# Side-chain swaps in a minibinder against bacterial dUTP diphosphatase

The target is a bacterial dUTP diphosphatase.

Target sequence: MTEDAPVLRVKRLRPGARLPTRATEGAAGLDLYACLDGDLTLGPDPVLVPTGIAIELPPGYEAQVRPRSGLSAQGVAVAFGTIDADYRGEVLVTMYTVGTRPPHTVHHGDRIAQLVVARVESPLVQEADELSSTARGPGGHGSTGR

Starting binder sequence: GPTLEFLSQMELIMEVQASGMNRAEFEAFIERKRAEFRAAGQDEQFVKFRRDAEYNYRQLKAMQ

Modelled complex:
């Protein structure tokens, strides 16, 4: 029996909600969409932007709400947030503008964040005299000159 | 209603936006939140909160 991919179950909480969709390039993330009755203006004080969906993760998984690079370039931040496997409330995305950047308007149906579903591992810790690799300081693994 | 996790992240973001919050101040904020989460019986949620807060702190500092 082949291992099946994990299934993310999604419930629409309101008629205008849109299911998460995978972005191009085989990205790990799914796009999350705003579900709003009218436009929402972001400023430096963070606000919760609703998605109109709730999710069900398979056991041993968590979901992370992550920024989209396009919004980050415009000075619009999305707070990174971890969703526990047992959370069944509406998925909310915390958004704000950074510093003195211009206000940003969110429209219903806008892509506001990414949702990444990932396995949570609990590795055993083992002390080692040496780490694998031929180099004492490969890249981010041993050079003292960062 | 807003969870302790949400309110605490909101508080972090607002503090960094207002004052810039250096690393020492961030660590003090985290220790204060650890106590709050413990008092609420939410030690496991604190572990998640701290991880998310570190990411959010670094993101905001880098964007400023």
């Amino acid at each position: 029996m082949t291992e099946d991919a994990p299934v993310l179950r999604v419930k629409r909480l309101r008629p205008g909600a849109r299911l998460p969709t995978r972005a191009t390039e085989g990205a790990a993330g799914l796009d999350l969409y705003a579900c709003l009755d009218g436009d929402l203006t972001l400023g430096p004080d963070p606000v919760l932007v609703p998605t109109g969906i709730a999710i069900e993760l398979p056991p041993g998984y968590e979901a992370q709400v992550r920024p989209r690079s396009g919004l980050s370039a415009q000075g619009v931040a999305v707070a990174f947030g971890t969703i526990d496997a047992d959370y069944r409330g509406e998925v909310l995305v915390t958004m704000y503008t950074v510093g003195t950047r211009p206000p940003h308007t969110v429209h219903h149906g806008d892509r506001i964040a990414q949702l990444v579903v990932a396995r949570v591992e609990s590795p055993l810790v083992q002390e080692a005299d040496e780490l694998s690799s031929t180099a004492r300081g490969p890249g981010g693994h041993g050079s003292t000159g960062r | 209603g807003p969870t302790l996790e949400f309110l605490s992240q909101m508080e972090l973001i607002m503090e960094v936006q207002a004052s810039g919050m250096n690393r020492a101040e961030f660590e003090a904020f985290i220790e204060r939140k650890r106590a709050e989460f413990r008092a609420a019986g939410q030690d496991e949620q604190f572990v998640k909160f701290r991880r998310d807060a570190e990411y959010n702190y670094r993101q905001l500092k880098a964007m400023q």

All structures and binding changes here are computed rather than measured, reflecting how a structure prediction model rates each variant's interface.

## Trial 1: I13E

The swap I13E, in the binder's first helix, is predicted to diminish binding greatly. Ile13 rests against the target's Pro46 and Tyr96, whereas the glutamate variant cannot be placed on the target with confidence. A charged carboxylate is probably costly to bury against these largely nonpolar rings. The starting sequence remains the best design so far.

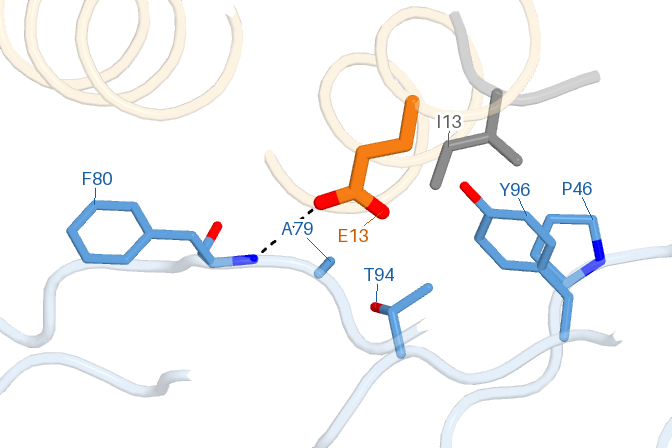
I13E, with the old side chain in gray, the new one in orange, and target residues including Pro46 and Tyr96 in blue. Here and below, any dashes link polar atoms that lie close in one sampled model; a bond that most other predictions lack is treated as absent in the text.

## Trial 2: Y55L

In the third helix, Y55L is predicted to boost binding substantially. Both tyrosine and leucine lie against the target's Phe80, but the surroundings change. The binder's Asp52 gains a hydrogen bond to target Gln64 and its Gln59 reaches Phe80, while its Lys48 loses close packing with target Asp84 but keeps their salt bridge. The smaller leucine may cover the aromatic ring while letting neighboring side chains settle closer. Y55L is carried forward.

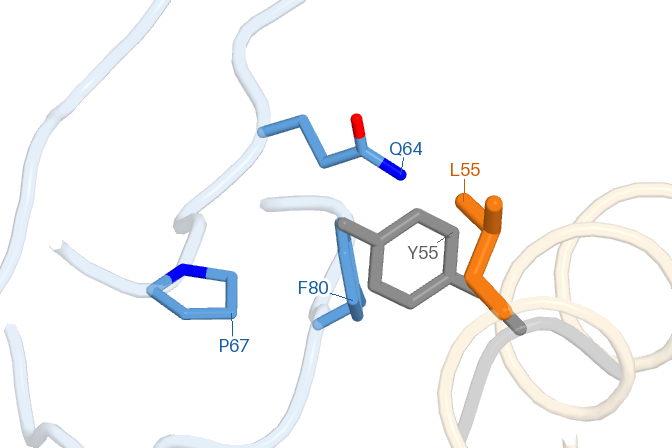
Y55L beside the target's Gln64, Pro67 and Phe80.

## Trial 3: K48N

K48N, also in the third helix, leaves predicted binding essentially unchanged. Lysine's salt bridge to the target's Asp84 gives way to a contact between asparagine and target Thr82, and the binder's Met10 now touches target Leu48. Either the salt bridge contributes little, as is common for ion pairs exposed to water, or the new contacts offset its loss. The swap is not kept.

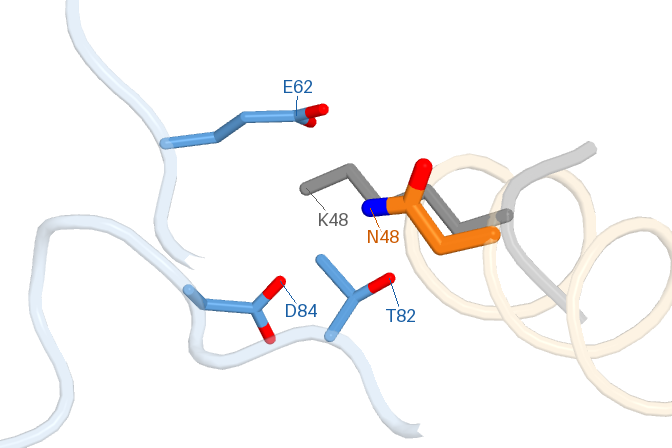
K48N with the target's Glu62, Thr82 and Asp84.

## Trial 4: L55M/M63N

Together, the third-helix swaps L55M/M63N are predicted to diminish binding. Met55 still meets the target's Phe80. Met63, however, spans the target's Ser72, Gly75, Ala77 and Val98, of which the shorter, polar Asn63 retains only Val98. The binder's Gln59 and Leu60 also part from Phe80 and Val98, respectively, although its Met10 gains target Leu48. Poorer coverage around position 63 is a plausible cause, but the effects of the two swaps cannot be separated. Neither is retained.

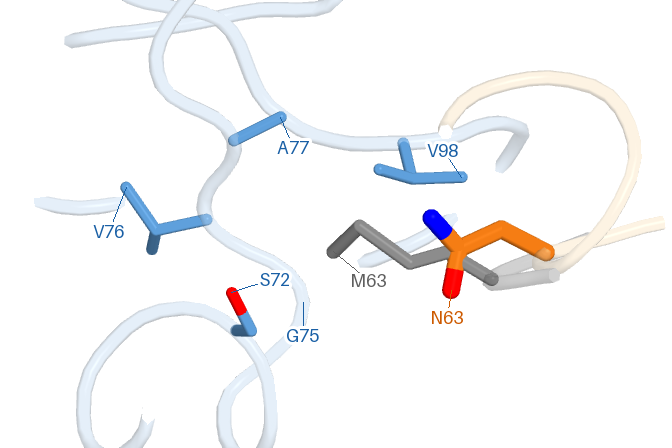
M63N among the target's Ser72, Gly75, Val76, Ala77 and Val98.

## Trial 5: L55I

Exchanging leucine for its isomer through L55I is predicted to diminish binding. Isoleucine still touches the target's Phe80, but the contacts that arrived with leucine disappear: binder Asp52 with target Gln64, and binder Gln59 with Phe80. Added packing of the binder's Met10 and Lys48 against target Leu48 and Asp84 does not compensate. Shape seems to matter here beyond hydrophobicity, perhaps because isoleucine branches next to the backbone and has fewer conformations available in a helix. Leu55 stays.

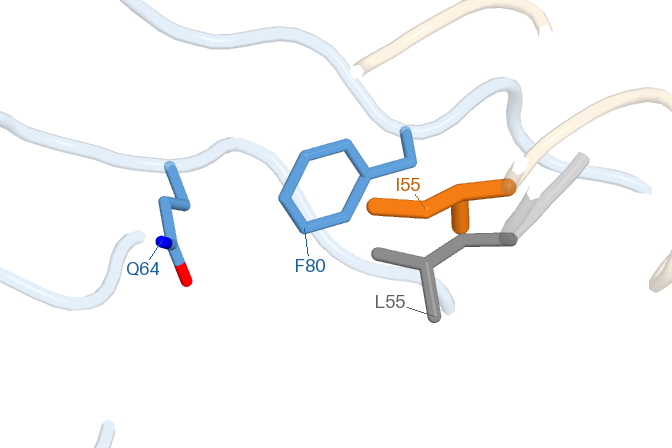
L55I next to the target's Gln64 and Phe80.

## Trial 6: R51L

R51L, in the third helix, is predicted to diminish binding sharply. Arg51 forms a salt bridge with the target's Glu62 and a hydrogen bond with its Thr82. Leucine finds no lasting partner, and the bond between binder Asp52 and target Gln64 is lost as well. This polar patch appears to call for the reach, charge and hydrogen-bond donors of arginine, which remains in place.

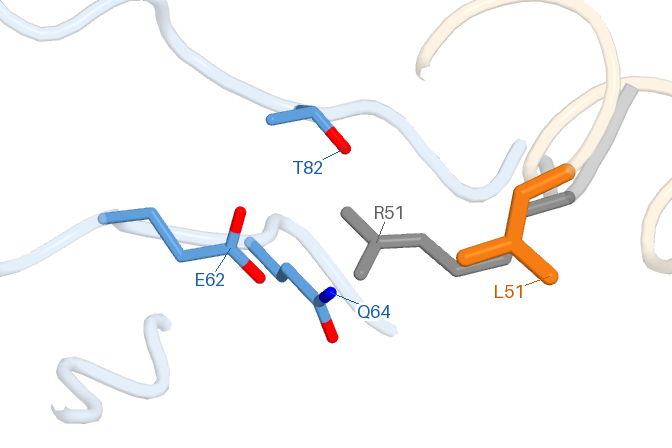
R51L with the target's Glu62, Gln64 and Thr82.

## Trial 7: M14R/K48A

The pair M14R/K48A, in the first and third helices, is predicted to boost binding. Arg14 preserves methionine's contact with the target's Pro46 and adds a salt bridge to the adjacent Asp45. Ala48 gives up the salt bridge to target Asp84 and sits against Thr82. Elsewhere, the binder's Pro2 and Met10 gain target Leu48 and its Phe6 gains target Leu92, while its Asp52 loses the bond to Gln64, which thus seems dispensable.

Arginine plausibly suits this site because its aliphatic stem can lie along the proline while its tip pairs with the aspartate, but this trial alone cannot assign the credit. Both swaps join Y55L in the best design so far.

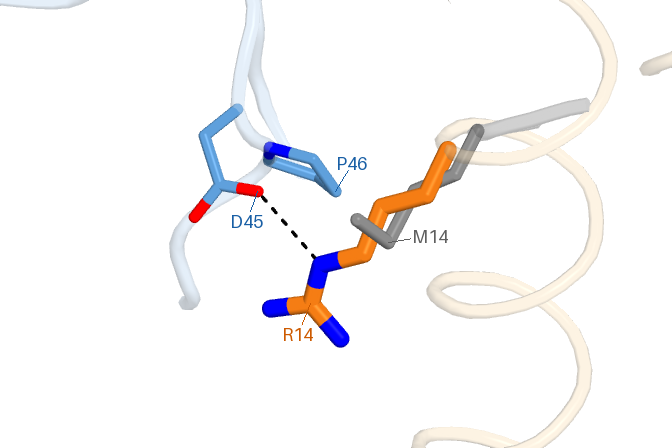
M14R beside the target's Asp45 and Pro46.

## Trial 8: E5Q

With E5Q, early in the first helix, predicted binding stays about the same. Glu5 lies near the target's Asp84, another negative charge, and glutamine removes that pairing without making a stable contact of its own. The repulsion is presumably weak, perhaps because water screens it. The binder keeps Glu5.

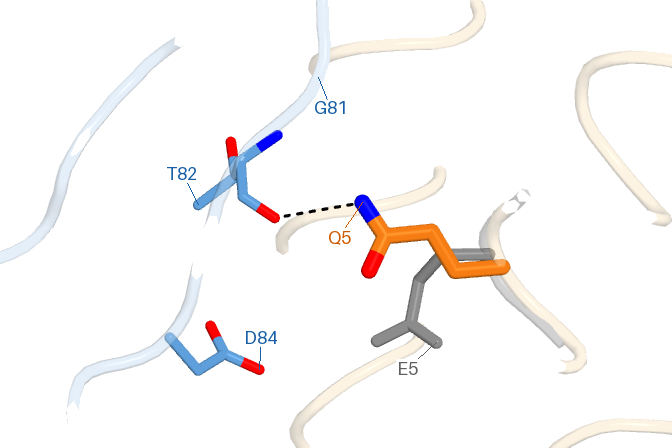
E5Q with the target's Gly81, Thr82 and Asp84.

## Trial 9: E44R

The charge reversal E44R, in the third helix, has no appreciable effect on predicted binding. Glu44 has no consistent partner on the target, whereas arginine forms salt bridges with the target's Asp84 and Asp86. These contacts do not explain the flat result, though the cost of immobilizing and desolvating a flexible side chain may cancel their benefit. The swap is set aside.

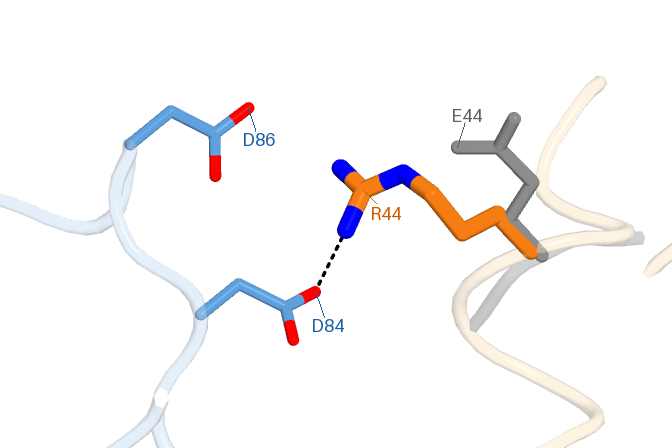
E44R with the target's Asp84 and Asp86.

## Trial 10: R14N

Back in the first helix, R14N is predicted to diminish binding greatly. Asparagine still touches the target's Pro46 but cannot form the salt bridge to Asp45, and the binder's Pro2 and Phe6 lose their contacts with target Leu48 and Leu92. Because Ala48 is unchanged, this trial isolates the value of Arg14 over a short, neutral residue. Its ion pair may help hold the whole helix in position. Arg14 is retained.

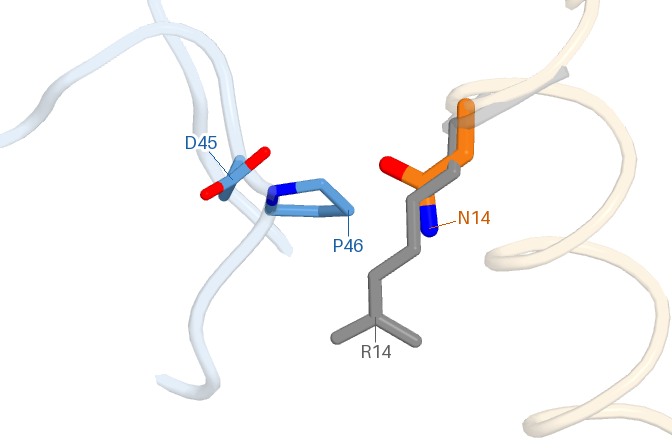
R14N next to the target's Asp45 and Pro46.

## Trial 11: I13Y

Introducing an aromatic ring through I13Y is predicted to diminish binding severely. Isoleucine fits against the target's Pro46 and Tyr96, but with tyrosine no reliable arrangement of the complex emerges. Taken with I13E, this suggests a snug nonpolar site that tolerates neither charge nor much extra bulk. Ile13 stays.

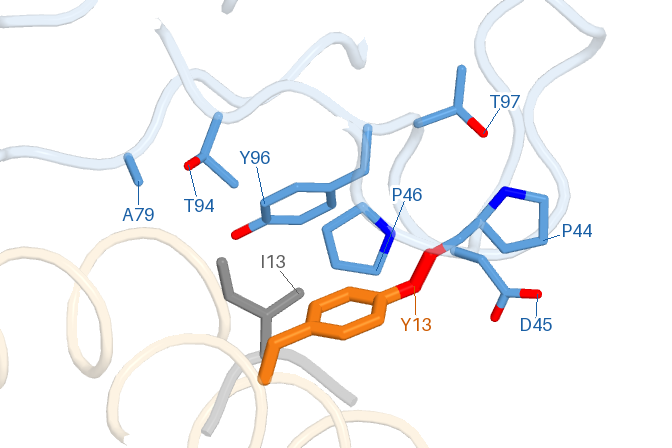
I13Y amid target residues including Pro46, Ala79, Thr94 and Tyr96.

## Trial 12: D52V

D52V, in the middle of the third helix, is predicted to diminish binding by a wide margin. Asp52 nestles against the target's Phe80 and Gly81 and hydrogen-bonds to both the backbone and the side chain of Thr82. The valine variant's placement is too uncertain for contacts to be assigned. Since valine's side chain cannot accept hydrogen bonds, the swap probably removes an anchor on this target loop. It is not adopted.

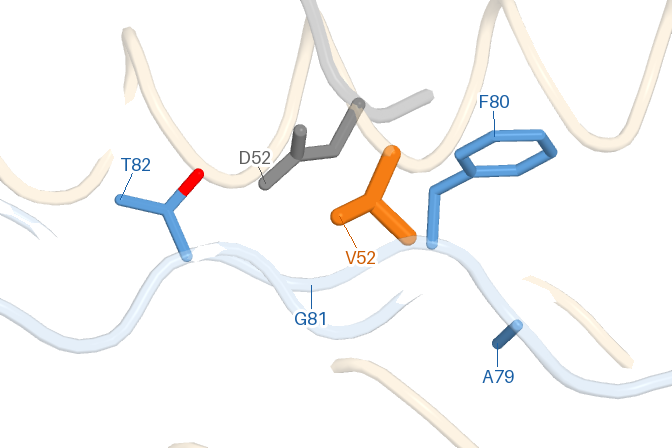
D52V laid onto the earlier design's pose, with the target's Ala79, Phe80, Gly81 and Thr82.

## Trial 13: R14M/Q17W

Combining R14M/Q17W in the first helix is predicted to diminish binding steeply. Met14 touches the target's Asp45 and Pro46 but offers no salt bridge. Gln17 hydrogen-bonds to the target backbone at Pro44, Thr97 and Gly99 and leans on Tyr96, whereas tryptophan merely rests against Val98 and Gly99. The binder's Phe6 and Leu60 also lose target Leu92 and Val98. Each swap trades polar interactions for simple packing, so both may contribute, and neither is kept.

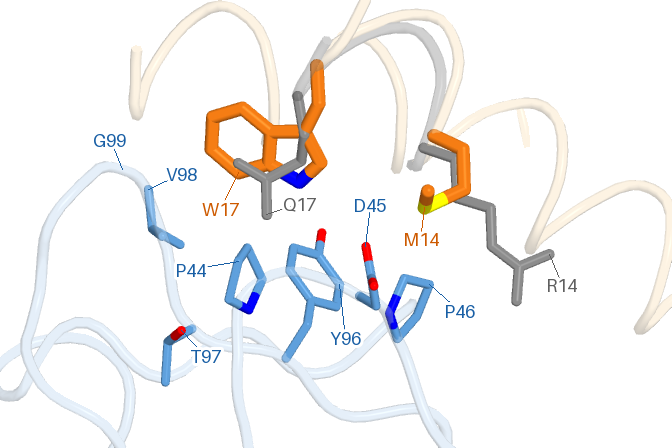
R14M/Q17W with the target's Pro44 to Pro46 and Tyr96 to Gly99.

## Trial 14: D52E/M63R

In the third helix, D52E/M63R is predicted to diminish binding drastically. Beforehand, Asp52 grips the target loop at Thr82, while Met63 covers the target's Ser72, Gly75, Ala77 and Val98 and makes a backbone hydrogen bond to its Arg101. Afterward, the binder has no trustworthy modelled position. Glutamate may be too long for aspartate's hydrogen-bond geometry, and arginine too polar for methionine's site, but either swap could account for the decline. The best design so far is unchanged.

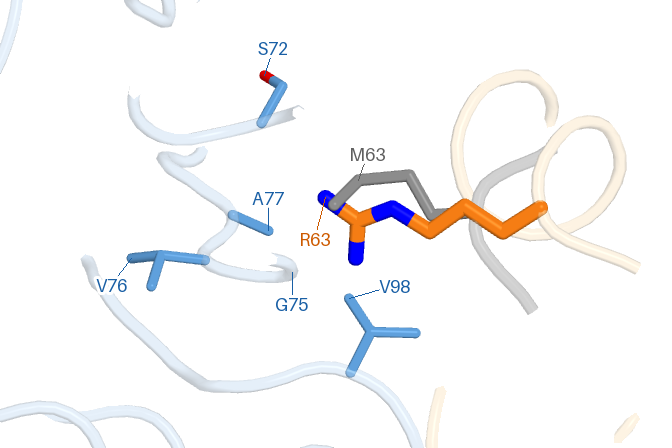
M63R laid onto the earlier design's pose, with the target's Ser72, Gly75, Val76, Ala77 and Val98.

## Trial 15: M63D

On its own, M63D near the binder's C terminus is predicted to diminish binding greatly. Aspartate keeps none of methionine's contacts with the patch around the target's Ala77 and Val98, and the binder shifts. Its Gln17 loses the hydrogen bond to target Gly99, and its Leu60 leaves Val98. A long nonpolar side chain seems to secure this end of the helix, which also fits the paired trials containing Asn63 and Arg63. Met63 remains.

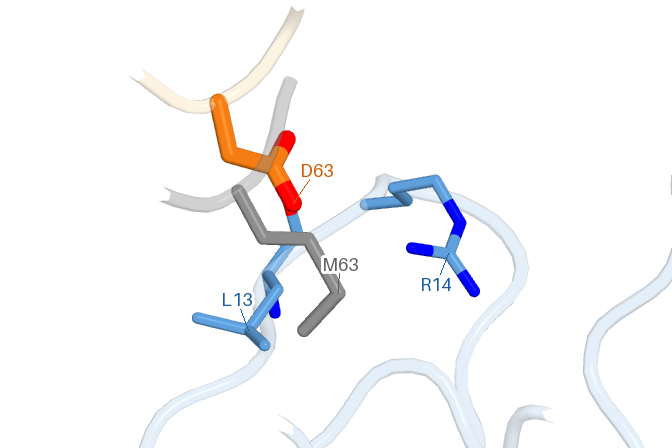
M63D with the old binder laid onto the new pose, alongside the target's own Leu13 and Arg14.

## Trial 16: F6Y

Adding a hydroxyl through F6Y, in the first helix, is predicted to boost binding. Tyrosine preserves phenylalanine's contacts with the target's Leu48 and Leu92 and adds a hydrogen bond to the Leu92 backbone. The gain likely comes from engaging a polar group on this strand without sacrificing hydrophobic packing. F6Y is carried forward.

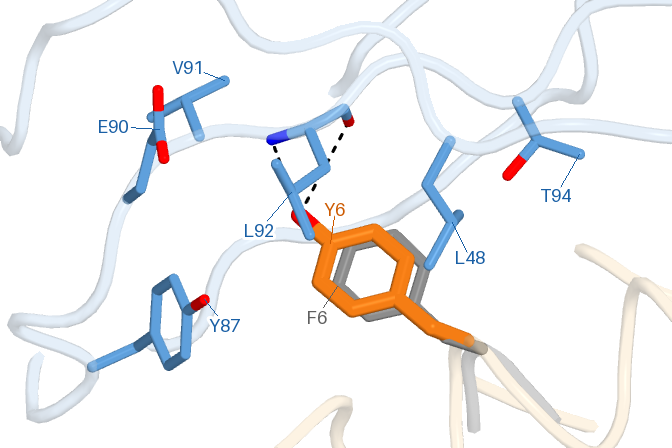
F6Y among target residues including Leu48, Tyr87 and Leu92.

## The resulting design: F6Y/M14R/K48A/Y55L

The best design overall carries F6Y/M14R/K48A/Y55L, a combination predicted to boost binding greatly over the starting sequence. Its interface is modelled with confidence.

Final binder sequence: GPTLEYLSQMELIREVQASGMNRAEFEAFIERKRAEFRAAGQDEQFVAFRRDAELNYRQLKAMQ

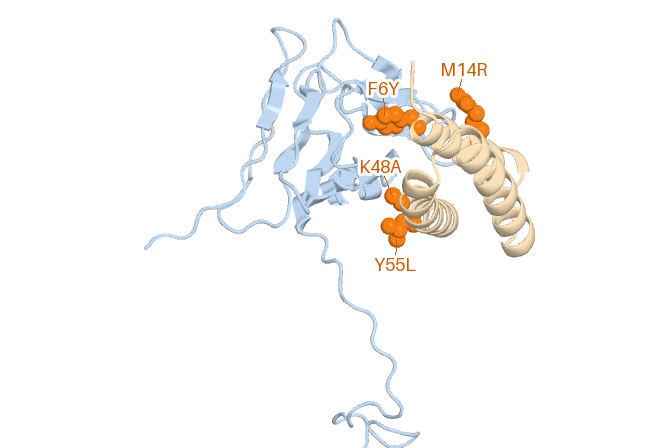
The whole final complex, with the target in pale blue, the binder in pale orange and the F6Y/M14R/K48A/Y55L side chains as orange spheres.

## What this target wants from a binder

Along the binder's first helix, the predictions favor nonpolar packing combined with well-placed polar groups. Tyr6 covers the target's Leu48 and Leu92 while bonding to the backbone, and a compact, hydrophobic Ile13 fits against target Pro46 and Tyr96. A long, positive Arg14 reaches target Asp45. The amide of Gln17 links neighboring stretches of target backbone, although it is never tested alone.

Along the third helix, they favor Arg51 for the target's Glu62, Asp52 for its Thr82, and leucine over tyrosine or isoleucine at position 55 against its Phe80. A long, nonpolar Met63 suits the patch around target Ala77 and Val98. Charge at binder positions 5, 44 and 48, all near target Asp84, appears to matter little, and alanine suffices at 48.

The predictions argue against a charged or bulky residue at binder position 13, a short neutral one at 14, an acidic one at 63, and hydrophobic replacements for the polar anchors at 51 and 52.